# An antibody against an Achromobacter aminotransferase-fold enzyme, mutation by mutation

The target is a pyridoxal phosphate-dependent enzyme of aminotransferase class I/II fold from Achromobacter; the sequence shown may be one domain of it. The binder is an antibody Fv, a heavy-chain and a light-chain variable domain.

Target sequence: MPRNQAFQRRRDDCLDALNAIEGIHCRTPEGAFYLFPSCEGLIGRTTPQGRVLKSDVHVSQFFLEAAHVAVVPGSAFGAEGYFRISFATSDERLAQACKRLRDTCDTLD

Starting binder, heavy chain then light chain: VH: QVQLKESGPGLVAPSQSLSITCTVSGFPLTGYLIHWVRQPPGKGLEWLGVIGNGIPLEYNSALMSRLSINRDNSKSQVFLKLNSLQTDDTAIYYCARENDRDGKALDYWGQGTLVTVSA VL: DIQMTQSPASLSASVGETVTITCRASENIDFFVAWYQHKQGKSPQLLVYNADDLAEGVPSRFSGSGSGTQFSLKINSLQPEDFGSYYCQHLDTYIVTFGGGTKLEIK

The two are predicted to dock like this:
Amino acid sequence: MPRNQAFQRRRDDCLDALNAIEGIHCRTPEGAFYLFPSCEGLIGRTTPQGRVLKSDVHVSQFFLEAAHVAVVPGSAFGAEGYFRISFATSDERLAQACKRLRDTCDTLD
Amino acid sequence: QVQLKESGPGLVAPSQSLSITCTVSGFPLTGYLIHWVRQPPGKGLEWLGVIGNGIPLEYNSALMSRLSINRDNSKSQVFLKLNSLQTDDTAIYYCARENDRDGKALDYWGQGTLVTVSA
Amino acid sequence: DIQMTQSPASLSASVGETVTITCRASENIDFFVAWYQHKQGKSPQLLVYNADDLAEGVPSRFSGSGSGTQFSLKINSLQPEDFGSYYCQHLDTYIVTFGGGTKLEIK
């Protein structure tokens, strides 16, 4: 189906964008509408406001506040050090979210 | 099998608080997001909020000042609390599981519990 | 936030007829629409997800279609058990938006 192939390209583009961010690593998912990246490489870093990110919950809150990107902390599923981001949205919204995440992560020490 | 079951007080007076328990079975609660939805008499479905593994993620903005969602540490239970009840809080209250695999939908729902707010 | 506008608000039809219910999103949501059936005294039941994927156990007389901002639920050959209310829904990250509902009455 053309829909499934276009959606897989969208997934792959998002995966590439996330893996280009220092401190984030994500494996290719199987059949899900979500990516489940590790943010362990961001834990311990400091925001421009001087806050230390001590958990995936802090990372997810930082993404919401500074990048305006809502994600689900992995701790919500018992998977500490990860977060869930959906690529089940429009191409434009996904590309903007990935850019904002990269720009925001670049501000961390 | 996957089941959710709401248990609530039935009749509650205005200005008091409502507490509803959602008990789940057949799946690991910690692996899923649980949503709360209500339906007032003669009206449509109204989303109330969502919680993960002990982490409330979002509340309906119109209700957030009166609403909290929590999880019981003892086991497979999710709680809805709504304070400062008004008669228009009368509704059937549901908990529902978010599907994390096949699509962005609520795949299993509880049977619902009717709460009537009346003097 | 995304708004879901559902029509008609109510609909009467006879057993054996075919009906279509529509839902319009305020912005492009691709194919991420679900449809639910809600009968009086019962829990809501998922019928369709991803606009046109039929949920397990749902009769093939139900079908969904659409993409972008316009979506439809079609019920072929209405049965007496099909009366009740129908809702479209979008889920954005973790925020759920329901359409206003369609009450289907069988004559």

Residues are numbered sequentially along each chain, not by an antibody scheme. Both the structures and the binding outcomes below come from a computer model's predictions; none is a laboratory measurement.

The site on the target mixes greasy and charged surface. Phe7, Phe33, Phe77, Ala70 and Val72 offer hydrophobic contacts, while Arg3, Arg10, Arg84 and Arg93 carry positive charge. In the starting model, light-chain Phe31 and Phe32 pack around target Phe7, and light-chain Asp30, Asp52, Asp53 and Asp92 pair with arginines. The heavy chain lies over target Ser75, Ala76 and Phe77, and its CDR-H3 reaches Tyr34, Arg84 and Ser86. Each trial below mutates the template, meaning the best design so far.

1. The mutations are heavy-chain K104I in CDR-H3 and light-chain D30N in CDR-L1. Under K104I/D30N, binding to the target is predicted to be better, and both mutations enter the template. Lys104 hydrogen-bonds to target Ser86 and packs against Ala88; Ile104 only grazes Ser86. Asp30 forms a salt bridge with target Arg10, which Asn30 merely brushes, along with Thr89. Elsewhere, light-chain Phe32 gains packing on target Phe87, and the backbone of light-chain Thr93 gains a hydrogen bond to Arg84. The contacts do not clearly explain the gain, and the pair leaves the credit unassigned.

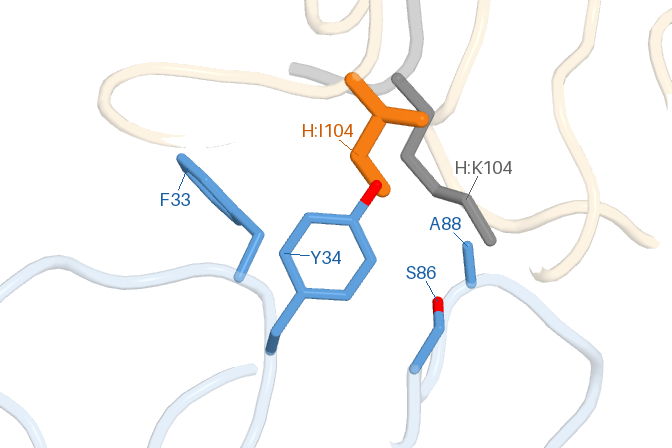
Close-up of heavy-chain K104I, with the old side chain in gray, the new one in orange and target residues Phe33, Tyr34, Ser86 and Ala88 in blue. The close-ups each come from a single predicted structure, whose polar contacts are dashed; the text counts only contacts that most of the models share.

2. Next come heavy-chain I104M in CDR-H3 and light-chain N50Q in CDR-L2. In the model, I104M/N50Q renders the binder no more or less sticky toward the target, so the template stays as it is. Met104 packs on target Ala88, where Ile104 has only a glancing contact with Ser86. Gln50 keeps what Asn50 has: a backbone hydrogen bond to target Arg3 and packing on Phe33. Both swaps preserve the general character of the side chain, hydrophobic at 104 and polar at 50, which may be why little changes.

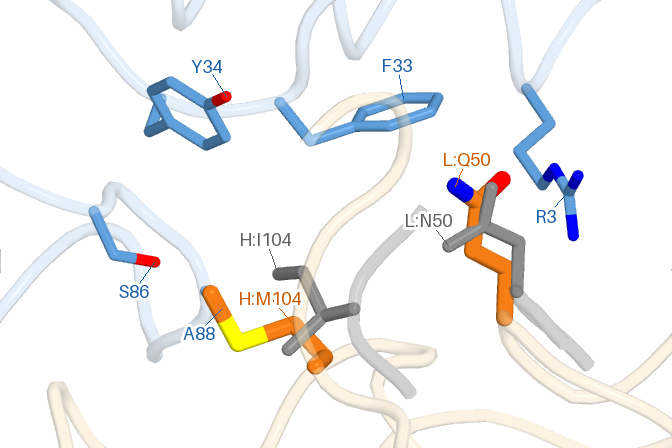
Close-up of heavy-chain I104M and light-chain N50Q, with target residues Arg3, Phe33, Tyr34, Ser86 and Ala88.

3. This trial pairs heavy-chain N53F in CDR-H2 with heavy-chain E98K in CDR-H3. Predicted effect on affinity, N53F/E98K: strongly detrimental. The template is kept. The side chain of Asn53 hydrogen-bonds to the backbone of target Ser75, while its backbone pairs with that of Ala76 and the residue packs there. Glu98 forms a salt bridge with target Arg84. The model cannot place either replacement reliably, so their new contacts are unknown. Lys98 would bring positive charge toward an arginine, a likely source of repulsion, but Phe53 is not tested separately.

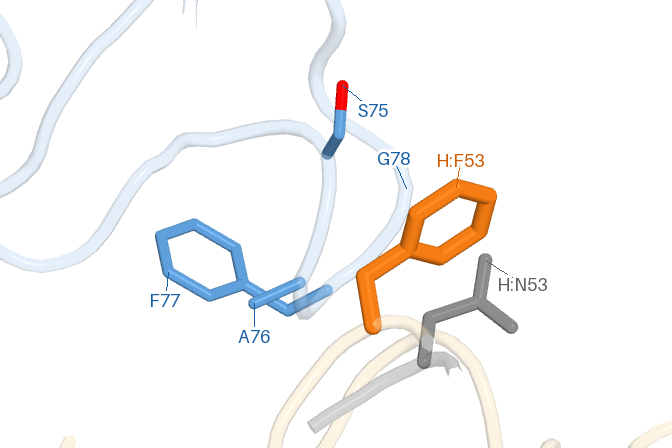
Close-up of heavy-chain N53F, laid onto the earlier design's pose, with target residues Ser75, Ala76, Phe77 and Gly78.

4. The mutations are heavy-chain E58D in CDR-H2 and heavy-chain R101E in CDR-H3. Status of E58D/R101E: predicted affinity improved over the template, which now takes up both. Residue 58 has no steady target contact as either Glu or Asp. Arg101 has none either, while Glu101 just reaches target Gly31. Light-chain Phe32 loses its packing on Phe87. Exchanging positive for negative charge at 101 may suit a surface rich in arginine, although no new salt bridge appears and the two mutations are not separated.

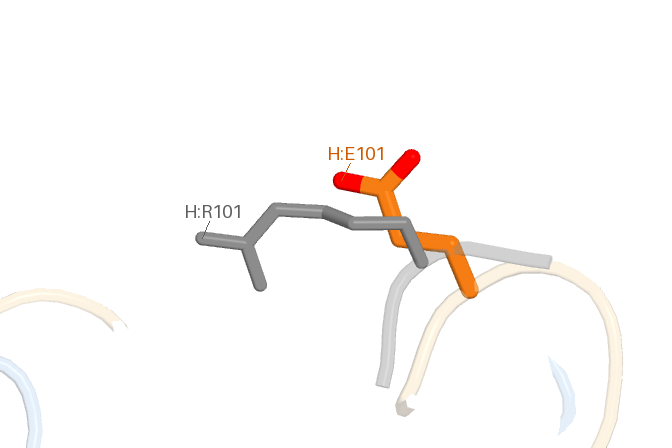
Close-up of heavy-chain R101E, where no target residue is close enough to be drawn.

5. Heavy-chain N53M in CDR-H2 is combined with heavy-chain D102I in CDR-H3. Predicted binding outlook for N53M/D102I: likely negative, and the template is unchanged. Met53 retains the backbone-to-backbone hydrogen bond with target Ala76 and the packing there. Ile102 skims target Phe33 just as Asp102 does. The visible loss is elsewhere: light-chain Asp53 gives up its salt bridge with target Arg3. That missing charge pair may contribute, but the mutated positions' own contacts do not explain the decline.

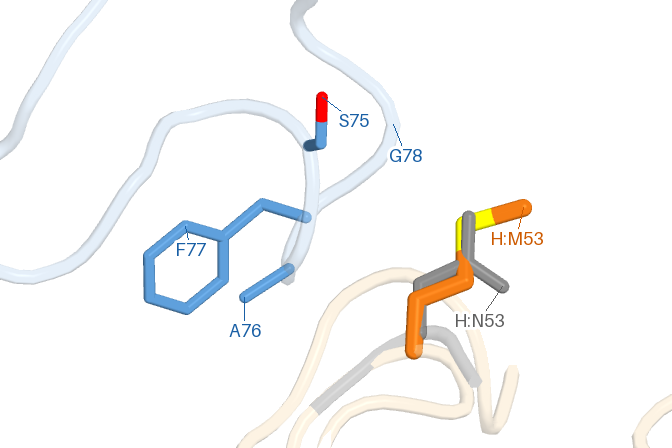
Close-up of heavy-chain N53M, with target residues Ser75, Ala76, Phe77 and Gly78.

6. Here heavy-chain G52D in CDR-H2 joins light-chain N50S in CDR-L2. Under G52D/N50S, binding to the target is predicted to be far worse, and neither mutation is carried forward. Gly52 lies lightly against target Ala76. Asn50 makes a backbone hydrogen bond to Arg3 and packs on Phe33. Neither new residue is placed with confidence. Asp52 adds both size and charge where glycine has no side chain, a possible cause, but Ser50 could also share the blame.

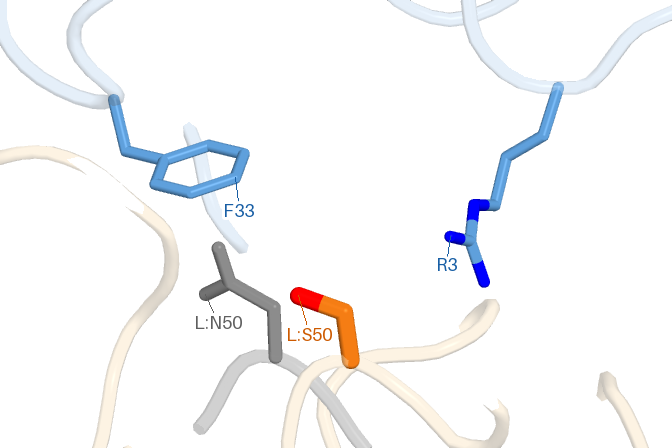
Close-up of light-chain N50S, with target residues Arg3 and Phe33.

7. Two light-chain mutations are tried, F31V in CDR-L1 and T93N in CDR-L3. In the model, F31V/T93N renders the binder less sticky toward the target; the template stands. Phe31 packs on target Arg3, Phe7 and Phe33, whereas Val31 makes only slight contact with Arg3. Thr93 packs on Ala70 and Val71 and makes a backbone hydrogen bond to Arg84. Asn93 instead uses its side chain to hydrogen-bond to the backbones of Ala70 and Ser86, and packs on Ser86. Losing the large aromatic ring at 31 is a plausible cost that the new hydrogen bonds do not repay.

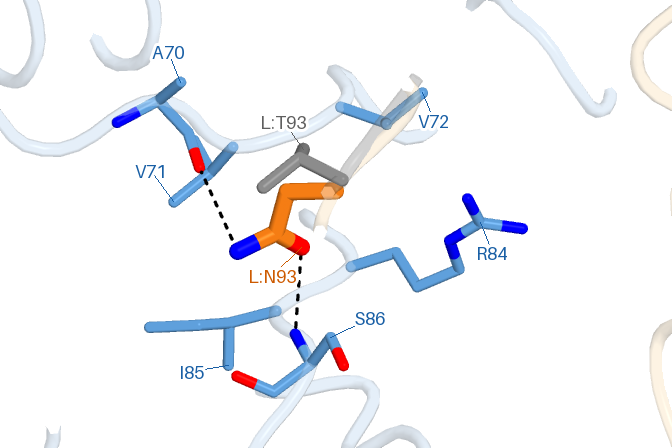
Close-up of light-chain T93N, with target residues Ala70, Val71, Val72, Arg84, Ile85 and Ser86.

8. The next pair is heavy-chain E101D in CDR-H3 and light-chain D52Q in CDR-L2. Predicted effect on affinity, E101D/D52Q: none expected. The template does not change. Asp101 loses the faint contact Glu101 has with target Gly31. Asp52 forms a salt bridge with target Arg3; Gln52 packs on that arginine without one. Heavy-chain Leu33 gains packing on Val72. Light-chain Asp53 also pairs with Arg3, which may soften the loss at 52.

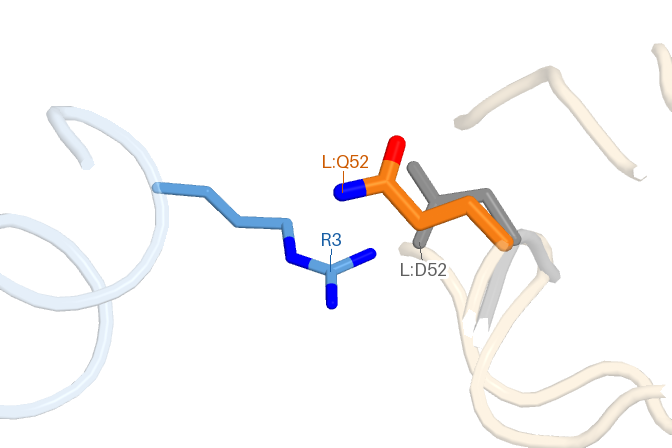
Close-up of light-chain D52Q, with target residue Arg3.

9. Heavy-chain G31H in CDR-H1 is tested with light-chain N28Y in CDR-L1. Status of G31H/N28Y: predicted affinity diminished versus the template, which is retained. His31 touches target Phe77 as lightly as Gly31 does, and Tyr28 packs on Ser90 as Asn28 does. The losses lie elsewhere: heavy-chain Ile104 no longer packs on Phe33, and light-chain Asp53 drops its salt bridge with Arg3. Both new side chains are much larger, and may disturb their surroundings without gaining contacts.

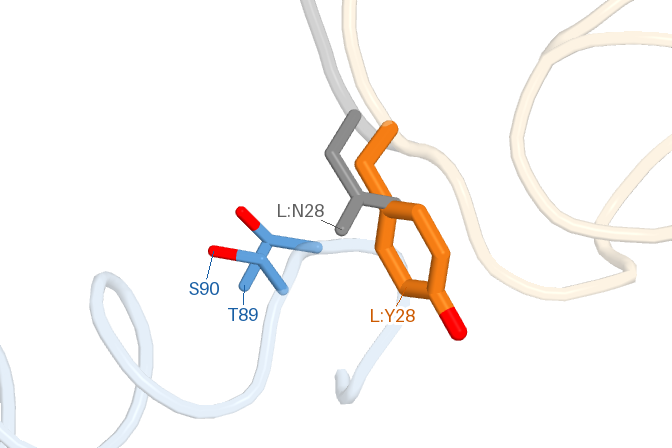
Close-up of light-chain N28Y, with target residues Thr89 and Ser90.

10. The mutations are heavy-chain I104W in CDR-H3 and light-chain D52E in CDR-L2. Predicted binding outlook for I104W/D52E: likely neutral, leaving the template in place. Ile104 packs on target Phe33; Trp104 packs there and also on Tyr34, Arg84, Ser86 and Ala88. Glu52 keeps the salt bridge with Arg3 and packs on it too, as expected from its matching charge. The broader contact at 104 brings no predicted gain, and the contacts do not show why.

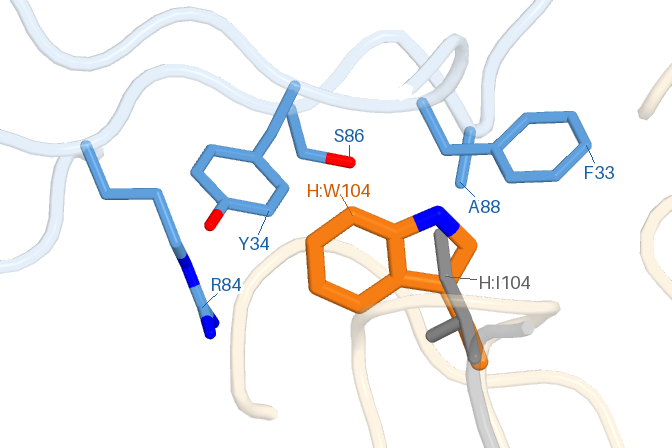
Close-up of heavy-chain I104W, with target residues Phe33, Tyr34, Arg84, Ser86 and Ala88.

11. Heavy-chain G31P in CDR-H1 is paired with light-chain T93R in CDR-L3. Under G31P/T93R, binding to the target is predicted to be far worse, and the template is kept. Gly31 has a slight contact with target Phe77. Thr93 packs on Ala70 and Val71, with a backbone hydrogen bond to Arg84. Neither replacement settles into a trustworthy position in the model. Arg93 would put a positive charge near Arg84, so repulsion is a reasonable suspicion, though Pro31 cannot be excluded.

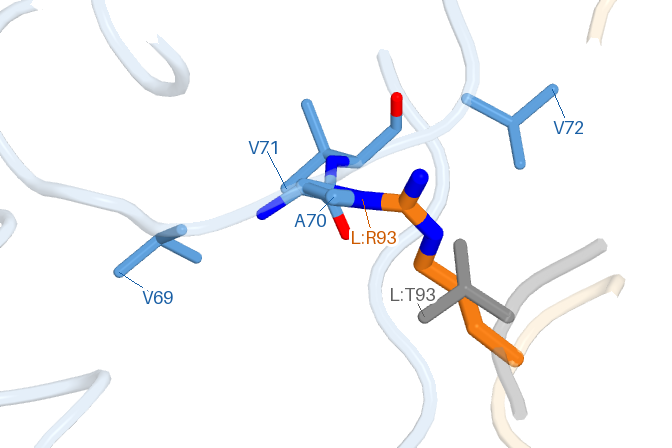
Close-up of light-chain T93R, with target residues Val69, Ala70, Val71 and Val72.

12. This trial joins heavy-chain N53G in CDR-H2 with heavy-chain D100L in CDR-H3. In the model, N53G/D100L renders the binder no more or less sticky toward the target, and the template remains. Gly53 loses the packing on target Ala76 but keeps the backbone-to-backbone hydrogen bond, which needs no side chain. Asp100 packs on Tyr34 and forms a salt bridge with Arg84; Leu100 only skirts both. Heavy-chain Leu33 gains packing on Val72. The retained backbone bond may help explain why Gly53 is tolerated.

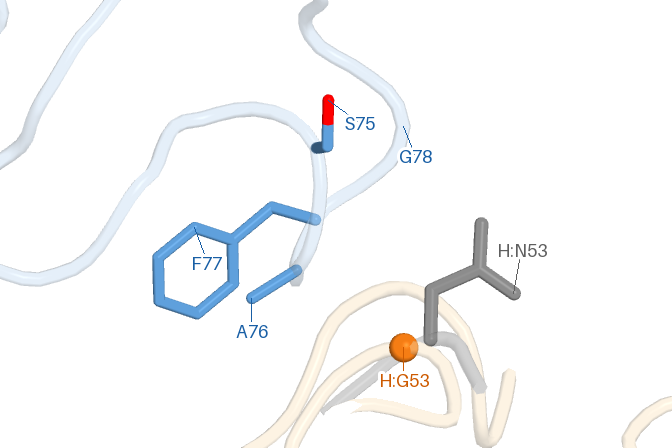
Close-up of heavy-chain N53G, with target residues Ser75, Ala76, Phe77 and Gly78.

13. Heavy-chain A105T in CDR-H3 is combined with light-chain N30D in CDR-L1, which restores the starting residue at 30. Predicted effect on affinity, A105T/N30D: strongly beneficial. Both mutations join the template. Residue 105 has no steady target contact before or after. Asn30 only grazes Arg10, Thr89 and Asp91, while Asp30 forms a salt bridge with Arg10. Heavy-chain Leu33 gains packing on Val72, the backbone of Asp100 hydrogen-bonds to Tyr34, and Glu101 forms a backbone-to-backbone hydrogen bond with Ala32. Light-chain Phe31 loses its packing on Phe33. Opposite charges at 30 and Arg10 plausibly help, but Thr105 is not ruled out as a contributor.

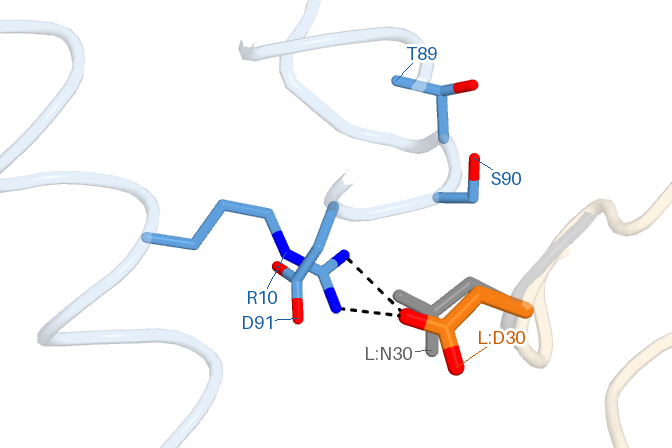
Close-up of light-chain N30D, with target residues Arg10, Thr89, Ser90 and Asp91.

14. Two light-chain mutations follow, D53Q in CDR-L2 and Y94I in CDR-L3. Status of D53Q/Y94I: predicted affinity greatly diminished versus the template, which is unchanged. Asp53 forms a salt bridge with target Arg3; Gln53 barely meets it. Tyr94 packs on Ala70 and Val72, while Ile94 has only marginal contact with Val72 and Arg84. The heavy chain rearranges: Leu57 packs on Ala76, Glu98 hydrogen-bonds to Tyr34 and Ile104 packs on Tyr34, but Leu33 loses Val72, Ile55 loses Ala76 and Asp100 loses its backbone bond to Tyr34. Neutral Gln53 cannot replace the charge pairing with Arg3, a likely part of the cost.

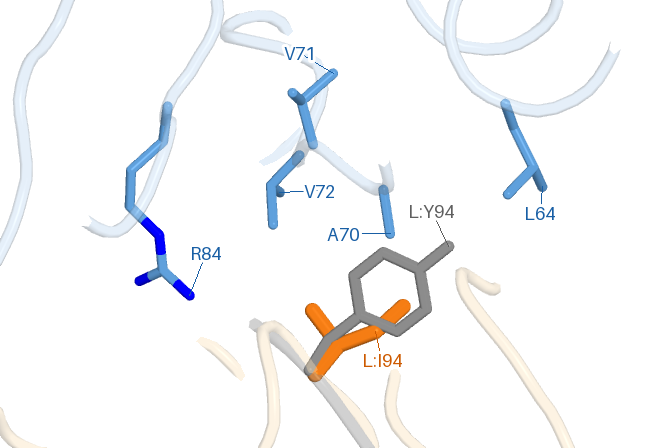
Close-up of light-chain Y94I, with target residues Leu64, Ala70, Val71, Val72 and Arg84.

15. The light-chain mutations are F32Q in CDR-L1 and T93I in CDR-L3. Predicted binding outlook for F32Q/T93I: strongly negative, so the template is not altered. Phe32 packs on target Phe7, Phe33, Ala88 and Thr89. Thr93 packs on Ala70 and Val71 and makes a backbone hydrogen bond to Arg84. The model gives no dependable placement for Gln32 or Ile93. A polar glutamine is probably a poor substitute for an aromatic ring set between two phenylalanines, but the part played by Ile93 is unresolved.

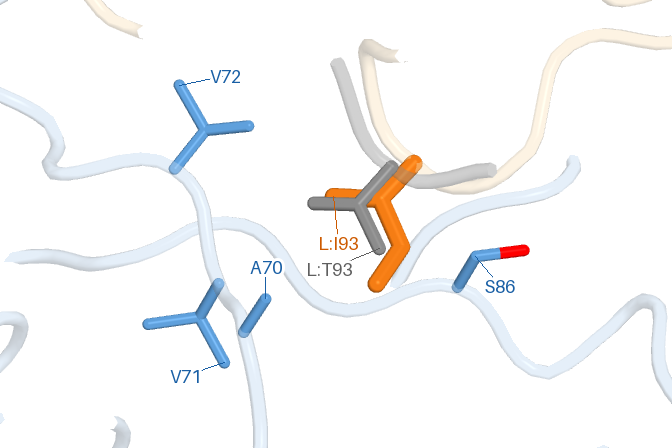
Close-up of light-chain T93I, with target residues Ala70, Val71, Val72 and Ser86.

16. Light-chain N28T in CDR-L1 is tried with light-chain Y94F in CDR-L3. Under N28T/Y94F, binding to the target is predicted to be worse, and the template holds. Asn28 packs on target Ser90, which Thr28 only lightly touches. Tyr94 packs on Ala70 and Val72; Phe94 keeps Val72 alone. Reduced packing at both positions is a plausible reason, with no way to divide it between them.

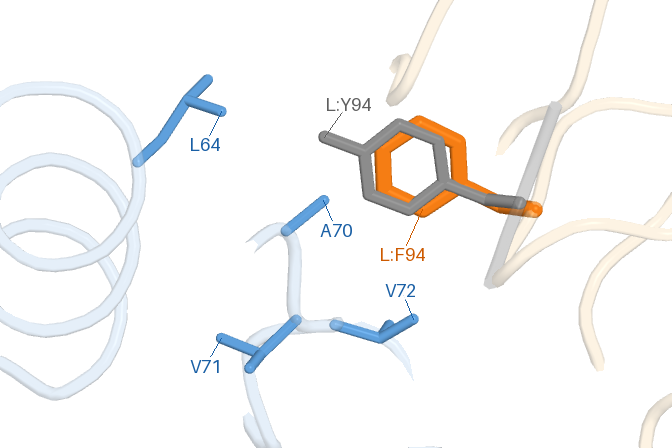
Close-up of light-chain Y94F, with target residues Leu64, Ala70, Val71 and Val72.

The best design overall is the template set in trial 13. It differs from the start by heavy-chain E58D, R101E, K104I and A105T, with light-chain Asp30 back in its original form. Its predicted binding is far better than the start's.

Final binder, heavy chain then light chain: VH: QVQLKESGPGLVAPSQSLSITCTVSGFPLTGYLIHWVRQPPGKGLEWLGVIGNGIPLDYNSALMSRLSINRDNSKSQVFLKLNSLQTDDTAIYYCARENDEDGITLDYWGQGTLVTVSA VL: DIQMTQSPASLSASVGETVTITCRASENIDFFVAWYQHKQGKSPQLLVYNADDLAEGVPSRFSGSGSGTQFSLKINSLQPEDFGSYYCQHLDTYIVTFGGGTKLEIK

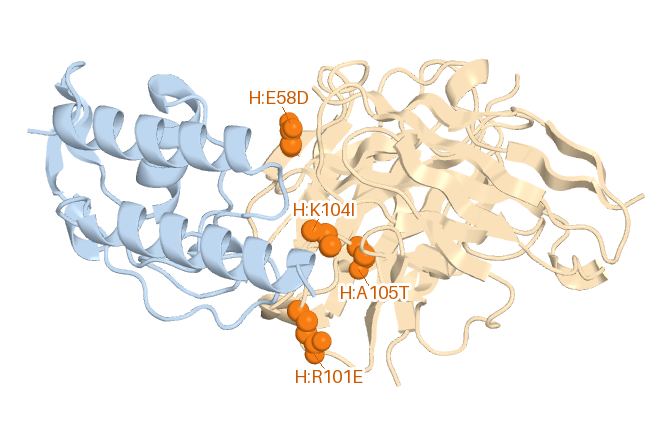
The whole final complex, with the target in pale blue, the binder in pale orange and the side chains that differ from the start as orange spheres.

**What this target wants from a binder**

The predictions favor acidic light-chain residues facing the target's arginines. Asp53 looks important for Arg3, and Asp30 suits Arg10, although the first trial improves even as that salt bridge is lost. Position 52 is more forgiving: Glu and Gln both appear in neutral trials.

They also favor aromatic side chains at light-chain 31 and 32, against Phe7 and Phe33, and tyrosine at 94, against Ala70 and Val72. Light-chain Thr93 is best left alone, since Asn, Arg and Ile all appear in losing pairs, though never in isolation.

On the heavy chain, position 53 appears to need its backbone bond to Ala76 more than a large side chain: Gly appears in a neutral pair, Met and Phe in losing ones. Position 104 accepts Ile, Met or Trp, so a hydrophobic residue suffices and a bigger one earns nothing extra. Acidic residues look suitable at 98, near Arg84, and at 101. The benefits of Asp58 and Thr105 remain uncertain, because neither makes a steady contact.

The predictions advise against positive charge near Arg84, polar replacements for the light-chain aromatics, and substitutions at heavy-chain Gly31 or Gly52. Because every trial joins two mutations, each of these lessons is a leaning, not a proof.